Scientist: The target is an AsnC family transcriptional regulator from Rhodobacterales, possibly just one domain of it: MRCVFVNIRCKPGTSYKVAEDIALREFHSELYSTSGPFDLLLKLYISDKDDVGKFINENLLQIPNIERTETTLTFKAF

The starting binder is a nanobody, numbered sequentially along its chain: QVKLQESGGGLVQPGESLTLSCAVSVRLSSFLIAGWYRQAPGKQREMVASIADSGSTRYLDSVKGRFTVSRDNTKNTVKLQMNSLKPEDTAIYYCNAARFDDALLARYWGQGTQVTVSS

The predicted pose of the binder on its target:
Amino acid sequence: MRCVFVNIRCKPGTSYKVAEDIALREFHSELYSTSGPFDLLLKLYISDKDDVGKFINENLLQIPNIERTETTLTFKAF
Amino acid sequence: QVKLQESGGGLVQPGESLTLSCAVSVRLSSFLIAGWYRQAPGKQREMVASIADSGSTRYLDSVKGRFTVSRDNTKNTVKLQMNSLKPEDTAIYYCNAARFDDALLARYWGQGTQVTVSS
Repeated sequence: MRCVFVNIRCKPGTSYKVAEDIALREFHSELYSTSGPFDLLLKLYISDKDDVGKFINENLLQIPNIERTETTLTFKAF
Repeated sequence: QVKLQESGGGLVQPGESLTLSCAVSVRLSSFLIAGWYRQAPGKQREMVASIADSGSTRYLDSVKGRFTVSRDNTKNTVKLQMNSLKPEDTAIYYCNAARFDDALLARYWGQGTQVTVSS
């Protein structure tokens, strides 16, 4: 499993609806609301066999009300 | 500790109706999303209907207009009204609910209830 962090900017007033849609998806995740330029921080656990970009495009970017995302790959957990 | 228990399945003739009910052992309002999945023999499990705590619903295209999902947070129940049943609706139906426990997504499943529509 690879750990990936995704910052999510939502349309104004829609972050709770985006969280509901993320909960509907069947992927291993943690989700936080955040301050600053993004509304949500999503921690994803993606299979080592999966393409990260394809996984995000097919599963996350299909969710309505997401304006943009920034993905941070990780190399090592200490 | 969290338990989901389905009821209301059975054998019916085409065109008849059934109501499935799912009793949730904890406060249903703690779940962001709840709903129903089904799995027919030899097929992959598919989402049939979902309902968010906000009341927003989603349906599988083949059941739109025939099935209605609802949730009652005071009785901790999720229901699926199935009208105009067809043989293709034959499957095991599973209640499902999901929430973020301390940010971690937790997803719970019931044991399933059989729905059989005679051909």

Where is the site?

Colleague: It spans the target's helical residues Tyr16, Ala19, Glu20, Asp21, Ala23, Leu24 and Arg25, loop residues Glu26 and His28, and strand residues Glu30 through Ser33 and Leu40. All structures and binding outcomes here are computed by a prediction model, not measured.

Scientist: What does lysine in place of Ser56, in CDR2, do?

Colleague: That design is superior by the score and becomes the running best. The starting nanobody has no reliable pose, whereas this one docks with Lys56 forming a salt bridge to the target's Asp21 and resting against its Leu24. Lysine's charged tip and long hydrocarbon stem plausibly suit that pair.

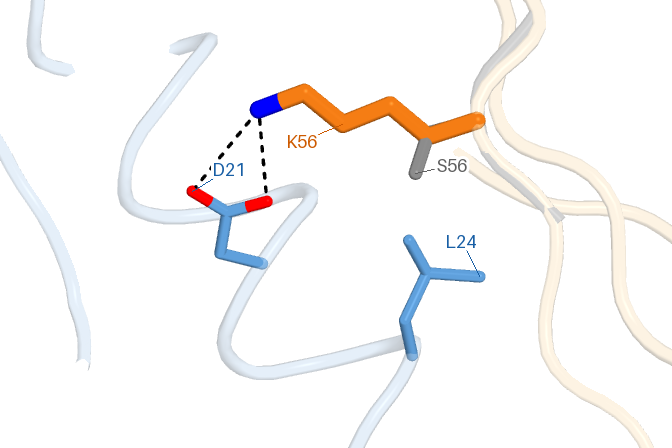
Lysine in place of Ser56 beside the target's Asp21 and Leu24, with the old side chain gray (old binder overlaid on the new pose), the new one orange and target residues blue. These views use one predicted model apiece and draw its polar contacts as dashes; the text follows the consensus of the predictions, so the two can differ.

Scientist: And leucine in place of Phe100 with glutamine in place of Leu104, both in CDR3?

Colleague: Far inferior by the score. In the running best, Phe100 lies against the target's Ala19, Leu31, Tyr32 and Ser33, and Leu104 against its Glu30 and Tyr32. The mutant has no dependable pose. Reduced hydrophobic packing is a likely cause, though either mutation could be responsible.

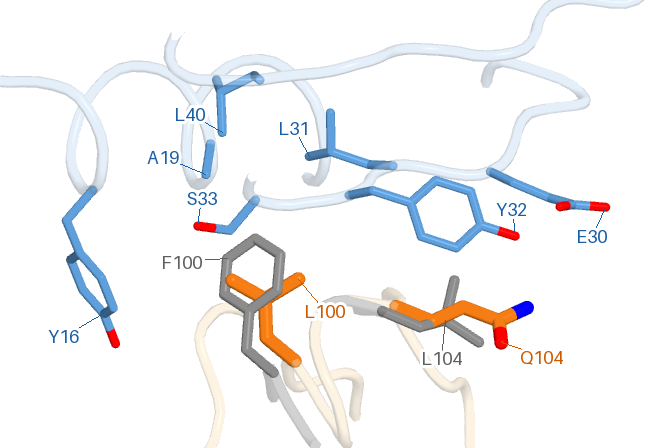
Leucine in place of Phe100 and glutamine in place of Leu104, with target residues including Ala19, Glu30, Leu31 and Tyr32.

Scientist: What about tryptophan in place of Phe100?

Colleague: By the score, it is inferior. Of phenylalanine's partners, tryptophan keeps only Leu31. The binder's Ala103 and Leu105 gain contacts, but its Leu32 leaves the target's Tyr16 and Ala19, and its Ser54 loses a backbone hydrogen bond to Glu20. The larger ring seems to shift the nanobody.

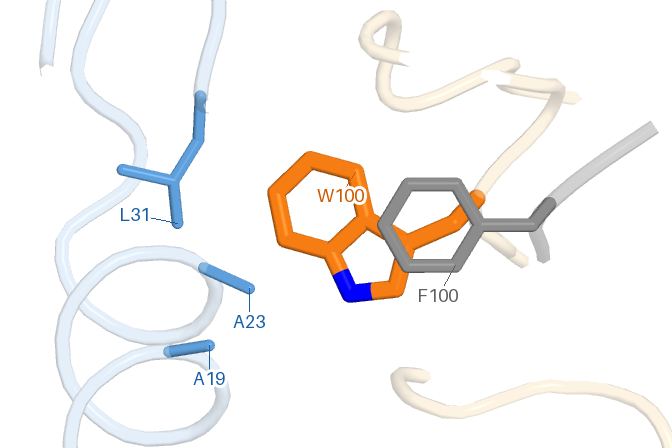
Tryptophan in place of Phe100, old binder overlaid on the new pose, with the target's Ala19, Ala23 and Leu31.

Scientist: How does valine in place of Leu105, in CDR3, fare?

Colleague: The score rates it far inferior. Leu105 packs against the target's Leu31 and pairs with it backbone to backbone, but with valine the docking becomes uncertain. Valine is shorter and branches nearer the backbone, which may spoil that fit.

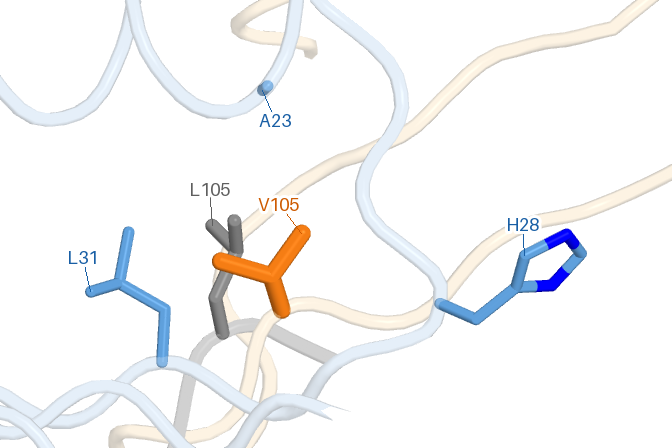
Valine in place of Leu105, with the target's Ala23, His28 and Leu31.

Scientist: Threonine in place of Ser54, in CDR2?

Colleague: That design is far inferior by the score. Ser54 hydrogen-bonds to the target's Glu20 through both backbone and side chain, and the mutant finds no convincing pose. Threonine keeps the hydroxyl, so perhaps its extra methyl crowds the arrangement.

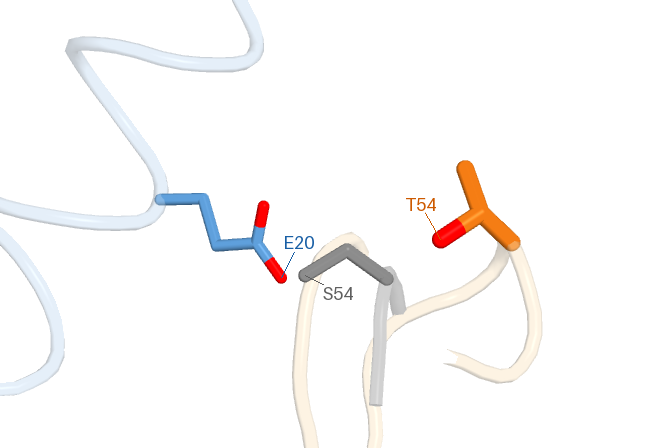
Threonine in place of Ser54, with the target's Glu20.

Scientist: And asparagine in place of Leu105?

Colleague: It comes out inferior by the score. Asparagine touches the target's Glu30, Leu31 and Tyr32 and hydrogen-bonds to the Leu31 backbone, while the binder's Ser50 gains a bond to Glu26. However, Phe100 slips off Tyr32 and Ser33, and the binder's Ala103 loses its backbone pairing with Ser33. Asparagine's leucine-like shape may explain why it docks when valine does not, but its polarity seems to disturb the loop's seating.

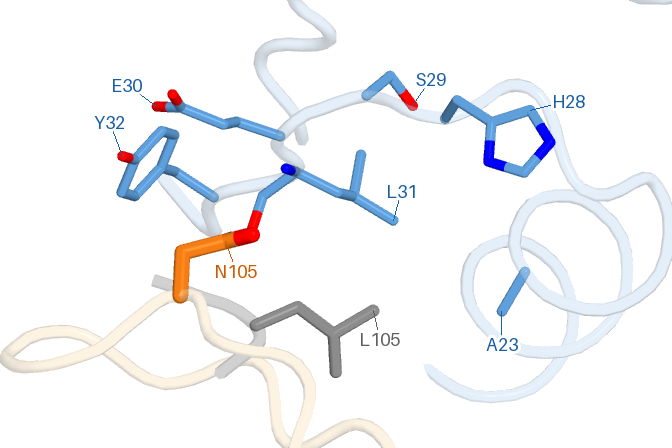
Asparagine in place of Leu105, with target residues including Glu30, Leu31 and Tyr32.

Scientist: Take tyrosine in place of Ile33 in CDR1, with alanine in place of Ser50 and threonine in place of Lys56 in CDR2.

Colleague: The combination is inferior by the score. The binder's Ile33 normally sits against the target's Ala23 and Leu24, Ser50 grazes Leu24 and Glu26, and Lys56 bridges to Asp21. No trustworthy pose remains. Added bulk at 33 or lost charge at 56 could matter, but the effects are entangled.

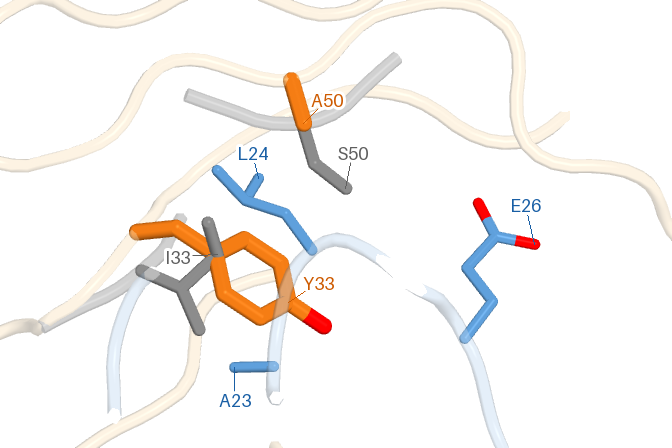
Tyrosine in place of Ile33 and alanine in place of Ser50, with the target's Ala23, Leu24 and Glu26.

Scientist: What happens with phenylalanine in place of the binder's Leu32, in CDR1?

Colleague: By the score, the result is far inferior. Leucine nestles against the target's Tyr16, Ala19 and Glu20, while the mutant cannot be placed with confidence. A rigid ring may fit this stretch of helix poorly.

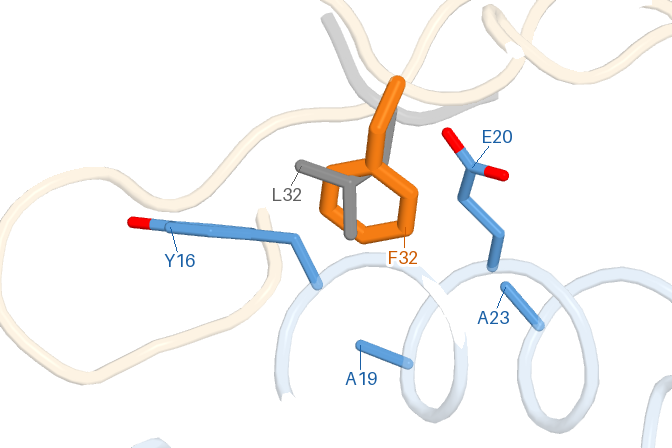
Phenylalanine in place of Leu32, with the target's Tyr16, Ala19, Glu20 and Ala23.

Scientist: And arginine in place of Leu32 with glutamine in place of Lys56?

Colleague: Far inferior by the score as well, with no settled pose. Arginine puts a long, charged chain where leucine meets the helix, and neutral glutamine cannot form a salt bridge with the target's Asp21. Either could account for it.

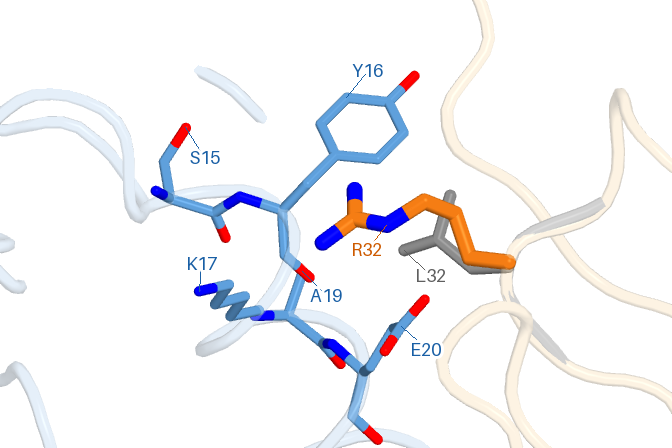
Arginine in place of Leu32, overlaid on the earlier pose, with target residues including Tyr16, Ala19 and Glu20.

Scientist: How about glycine in place of Ala103 and serine in place of Arg107, both in CDR3?

Colleague: This pair is superior by the score, and both carry forward. Glycine keeps alanine's backbone bond to the target's Ser33. Serine gives up arginine's salt bridge to Glu26 and makes no lasting contact, so that bridge is dispensable here. Glycine might ease the loop's geometry, but the contacts don't explain the gain.

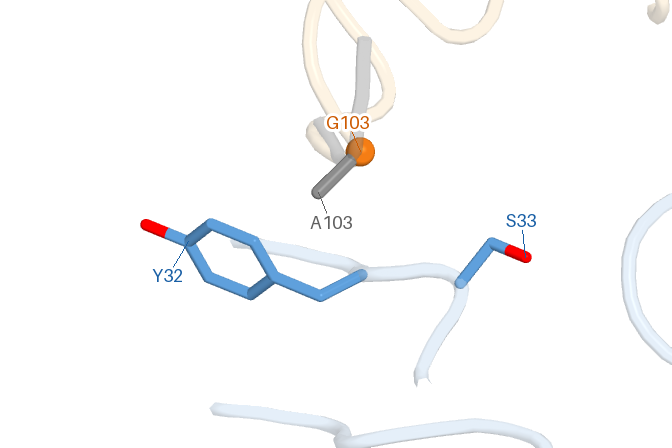
Glycine in place of Ala103, with the target's Tyr32 and Ser33.

Scientist: Threonine in place of Ala106, in the same loop?

Colleague: The score rates it superior, making it the running best. Neither residue touches the target consistently, so any benefit is presumably indirect, perhaps through loop shape.

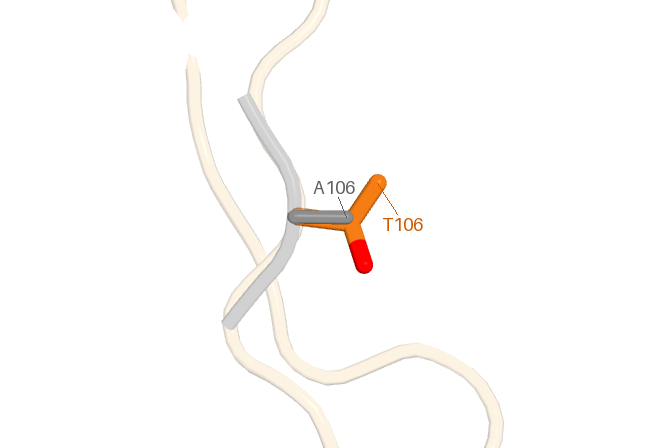
Threonine in place of Ala106, with no target residue close enough to draw.

Scientist: What does phenylalanine in place of Ala52, in CDR2, give?

Colleague: A design far inferior by the score. Alanine sits against the target's Glu20, and with phenylalanine the pose is no longer reliable. There is probably too little room for a ring between CDR2 and the helix.

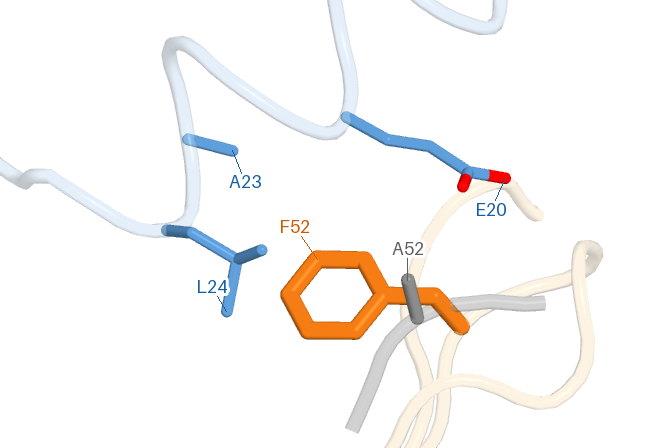
Phenylalanine in place of Ala52, with the target's Glu20, Ala23 and Leu24.

Scientist: Consider aspartate in place of Ser30 and glycine in place of Ala34 in CDR1, plus glutamine in place of Ala98 in CDR3.

Colleague: Together they are superior by the score, and all join the running best. Binder positions 30 and 34 make no stable target contact before or after. Gln98 newly brushes the target's Ala23, and the binder's Asp53 gains a backbone hydrogen bond to Glu20. The loops may settle better, though no single mutation can take the credit.

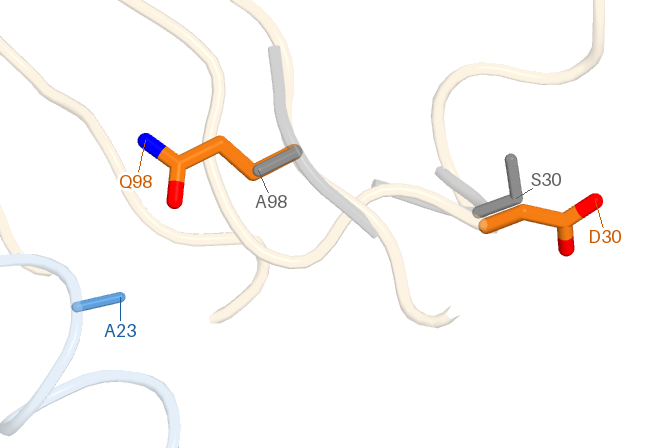
Glutamine in place of Ala98 and aspartate in place of Ser30, with the target's Ala23.

Scientist: And valine in place of Phe100?

Colleague: It is far inferior by the score. Phenylalanine spans the target's Ala19 and Leu31 through Ser33, whereas valine only grazes Tyr16. Being hydrophobic seems insufficient without the ring's reach.

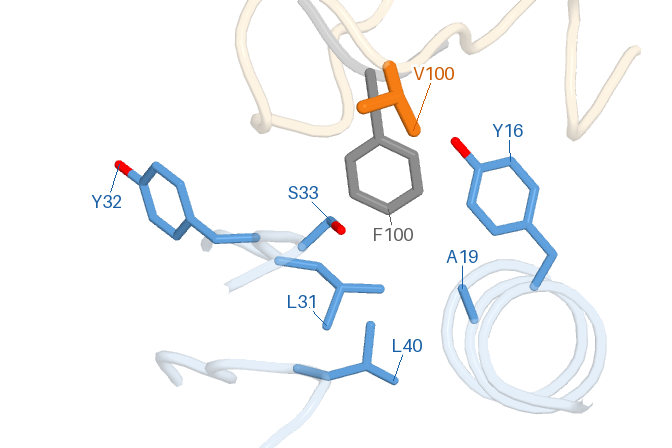
Valine in place of Phe100, with target residues including Tyr16, Ala19, Leu31 and Tyr32.

Scientist: Proline in place of the binder's Leu32?

Colleague: By the score, far inferior. Leucine now contacts the target's Ala19 and Glu20, and proline retains only Glu20. The binder's Asp53 and Ser54 also lose their backbone bonds to Glu20, suggesting that proline's short, constrained ring unsettles neighboring CDR2.

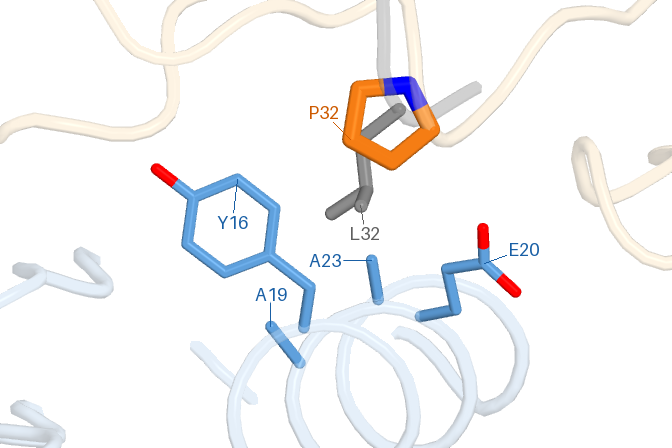
Proline in place of Leu32, with the target's Tyr16, Ala19, Glu20 and Ala23.

Scientist: What about alanine in place of both Gly34 and Gly103?

Colleague: Restoring those alanines is inferior by the score. Binder position 34 still has no persistent target contact, and 103 still pairs with the target's Ser33, so the contacts offer no explanation. Glycine's backbone freedom may help at one or both.

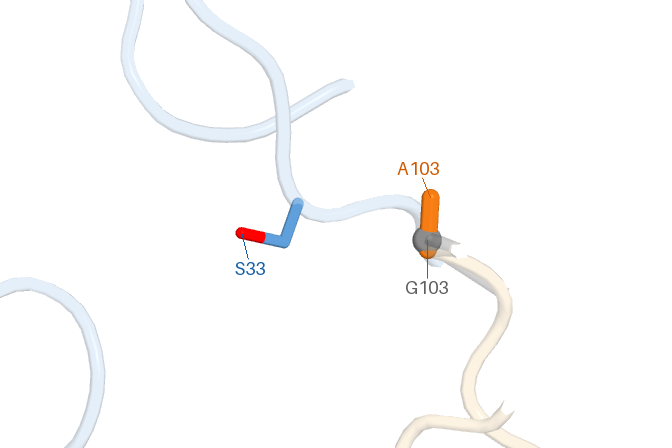
Alanine in place of Gly103, with the target's Ser33.

Scientist: And asparagine in place of Phe100?

Colleague: That design ranks far inferior by the score. The ring's broad packing dwindles to a light touch on the target's Ser33, and the binder's Asp53 loses its backbone bond to Glu20. A small polar side chain apparently cannot cover this largely hydrophobic patch.

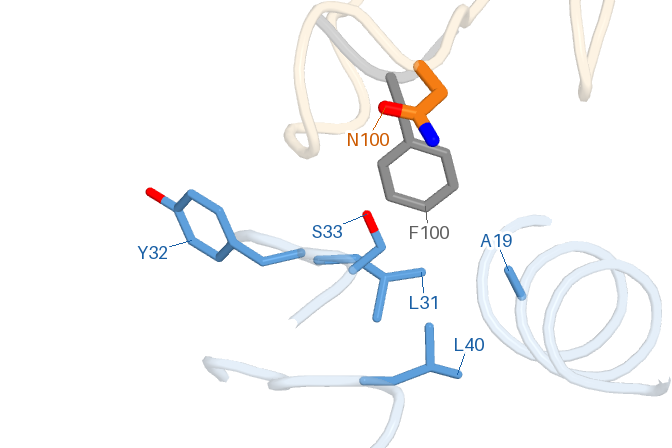
Asparagine in place of Phe100, with the target's Ala19, Leu31, Tyr32, Ser33 and Leu40.

Scientist: Which design is best overall?

Colleague: The one carrying Asp30, Gly34, Lys56, Gln98, Gly103, Thr106 and Ser107. It is far superior to the start by the score, with a confidently predicted interface: QVKLQESGGGLVQPGESLTLSCAVSVRLSDFLIGGWYRQAPGKQREMVASIADSGKTRYLDSVKGRFTVSRDNTKNTVKLQMNSLKPEDTAIYYCNAQRFDDGLLTSYWGQGTQVTVSS

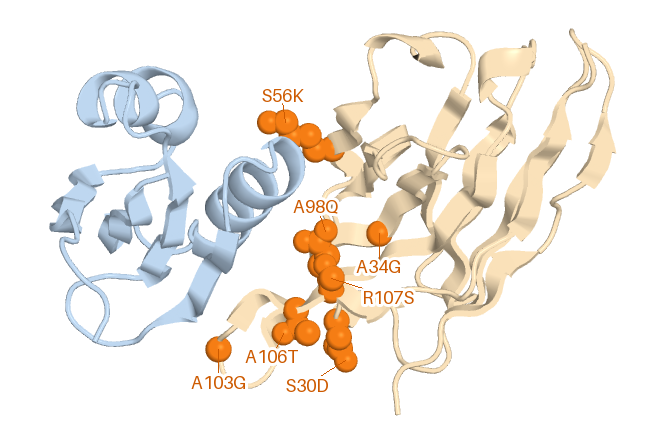
The final complex, with the target pale blue, the binder pale orange and side chains that differ from the start as orange spheres.

Scientist: So what does this target want from a binder?

Colleague: Along the target's strand, the predictions favor phenylalanine at binder position 100, Leu104 against Glu30 and Tyr32, and backbone pairing from Gly103 and Leu105 to Ser33 and Leu31.

Along its helix, they favor the binder's aliphatic Leu32 and Ile33, a small Ala52, Ser54 bonding to Glu20, and a positive Lys56 reaching Asp21. The binder's Asp53 adds a backbone bond to Glu20 despite their like charges. Its Arg58 rests on the target's Leu24 and Arg25, and framework Tyr37 and Met47 meet Glu26, though these contacts go untested.

The predictions argue against rings at binder positions 32 and 52, threonine at 54, valine or asparagine at 105, and larger or smaller substitutes for Phe100. They favor keeping that core intact while adjusting nearby loop positions that have little side-chain contact with the target.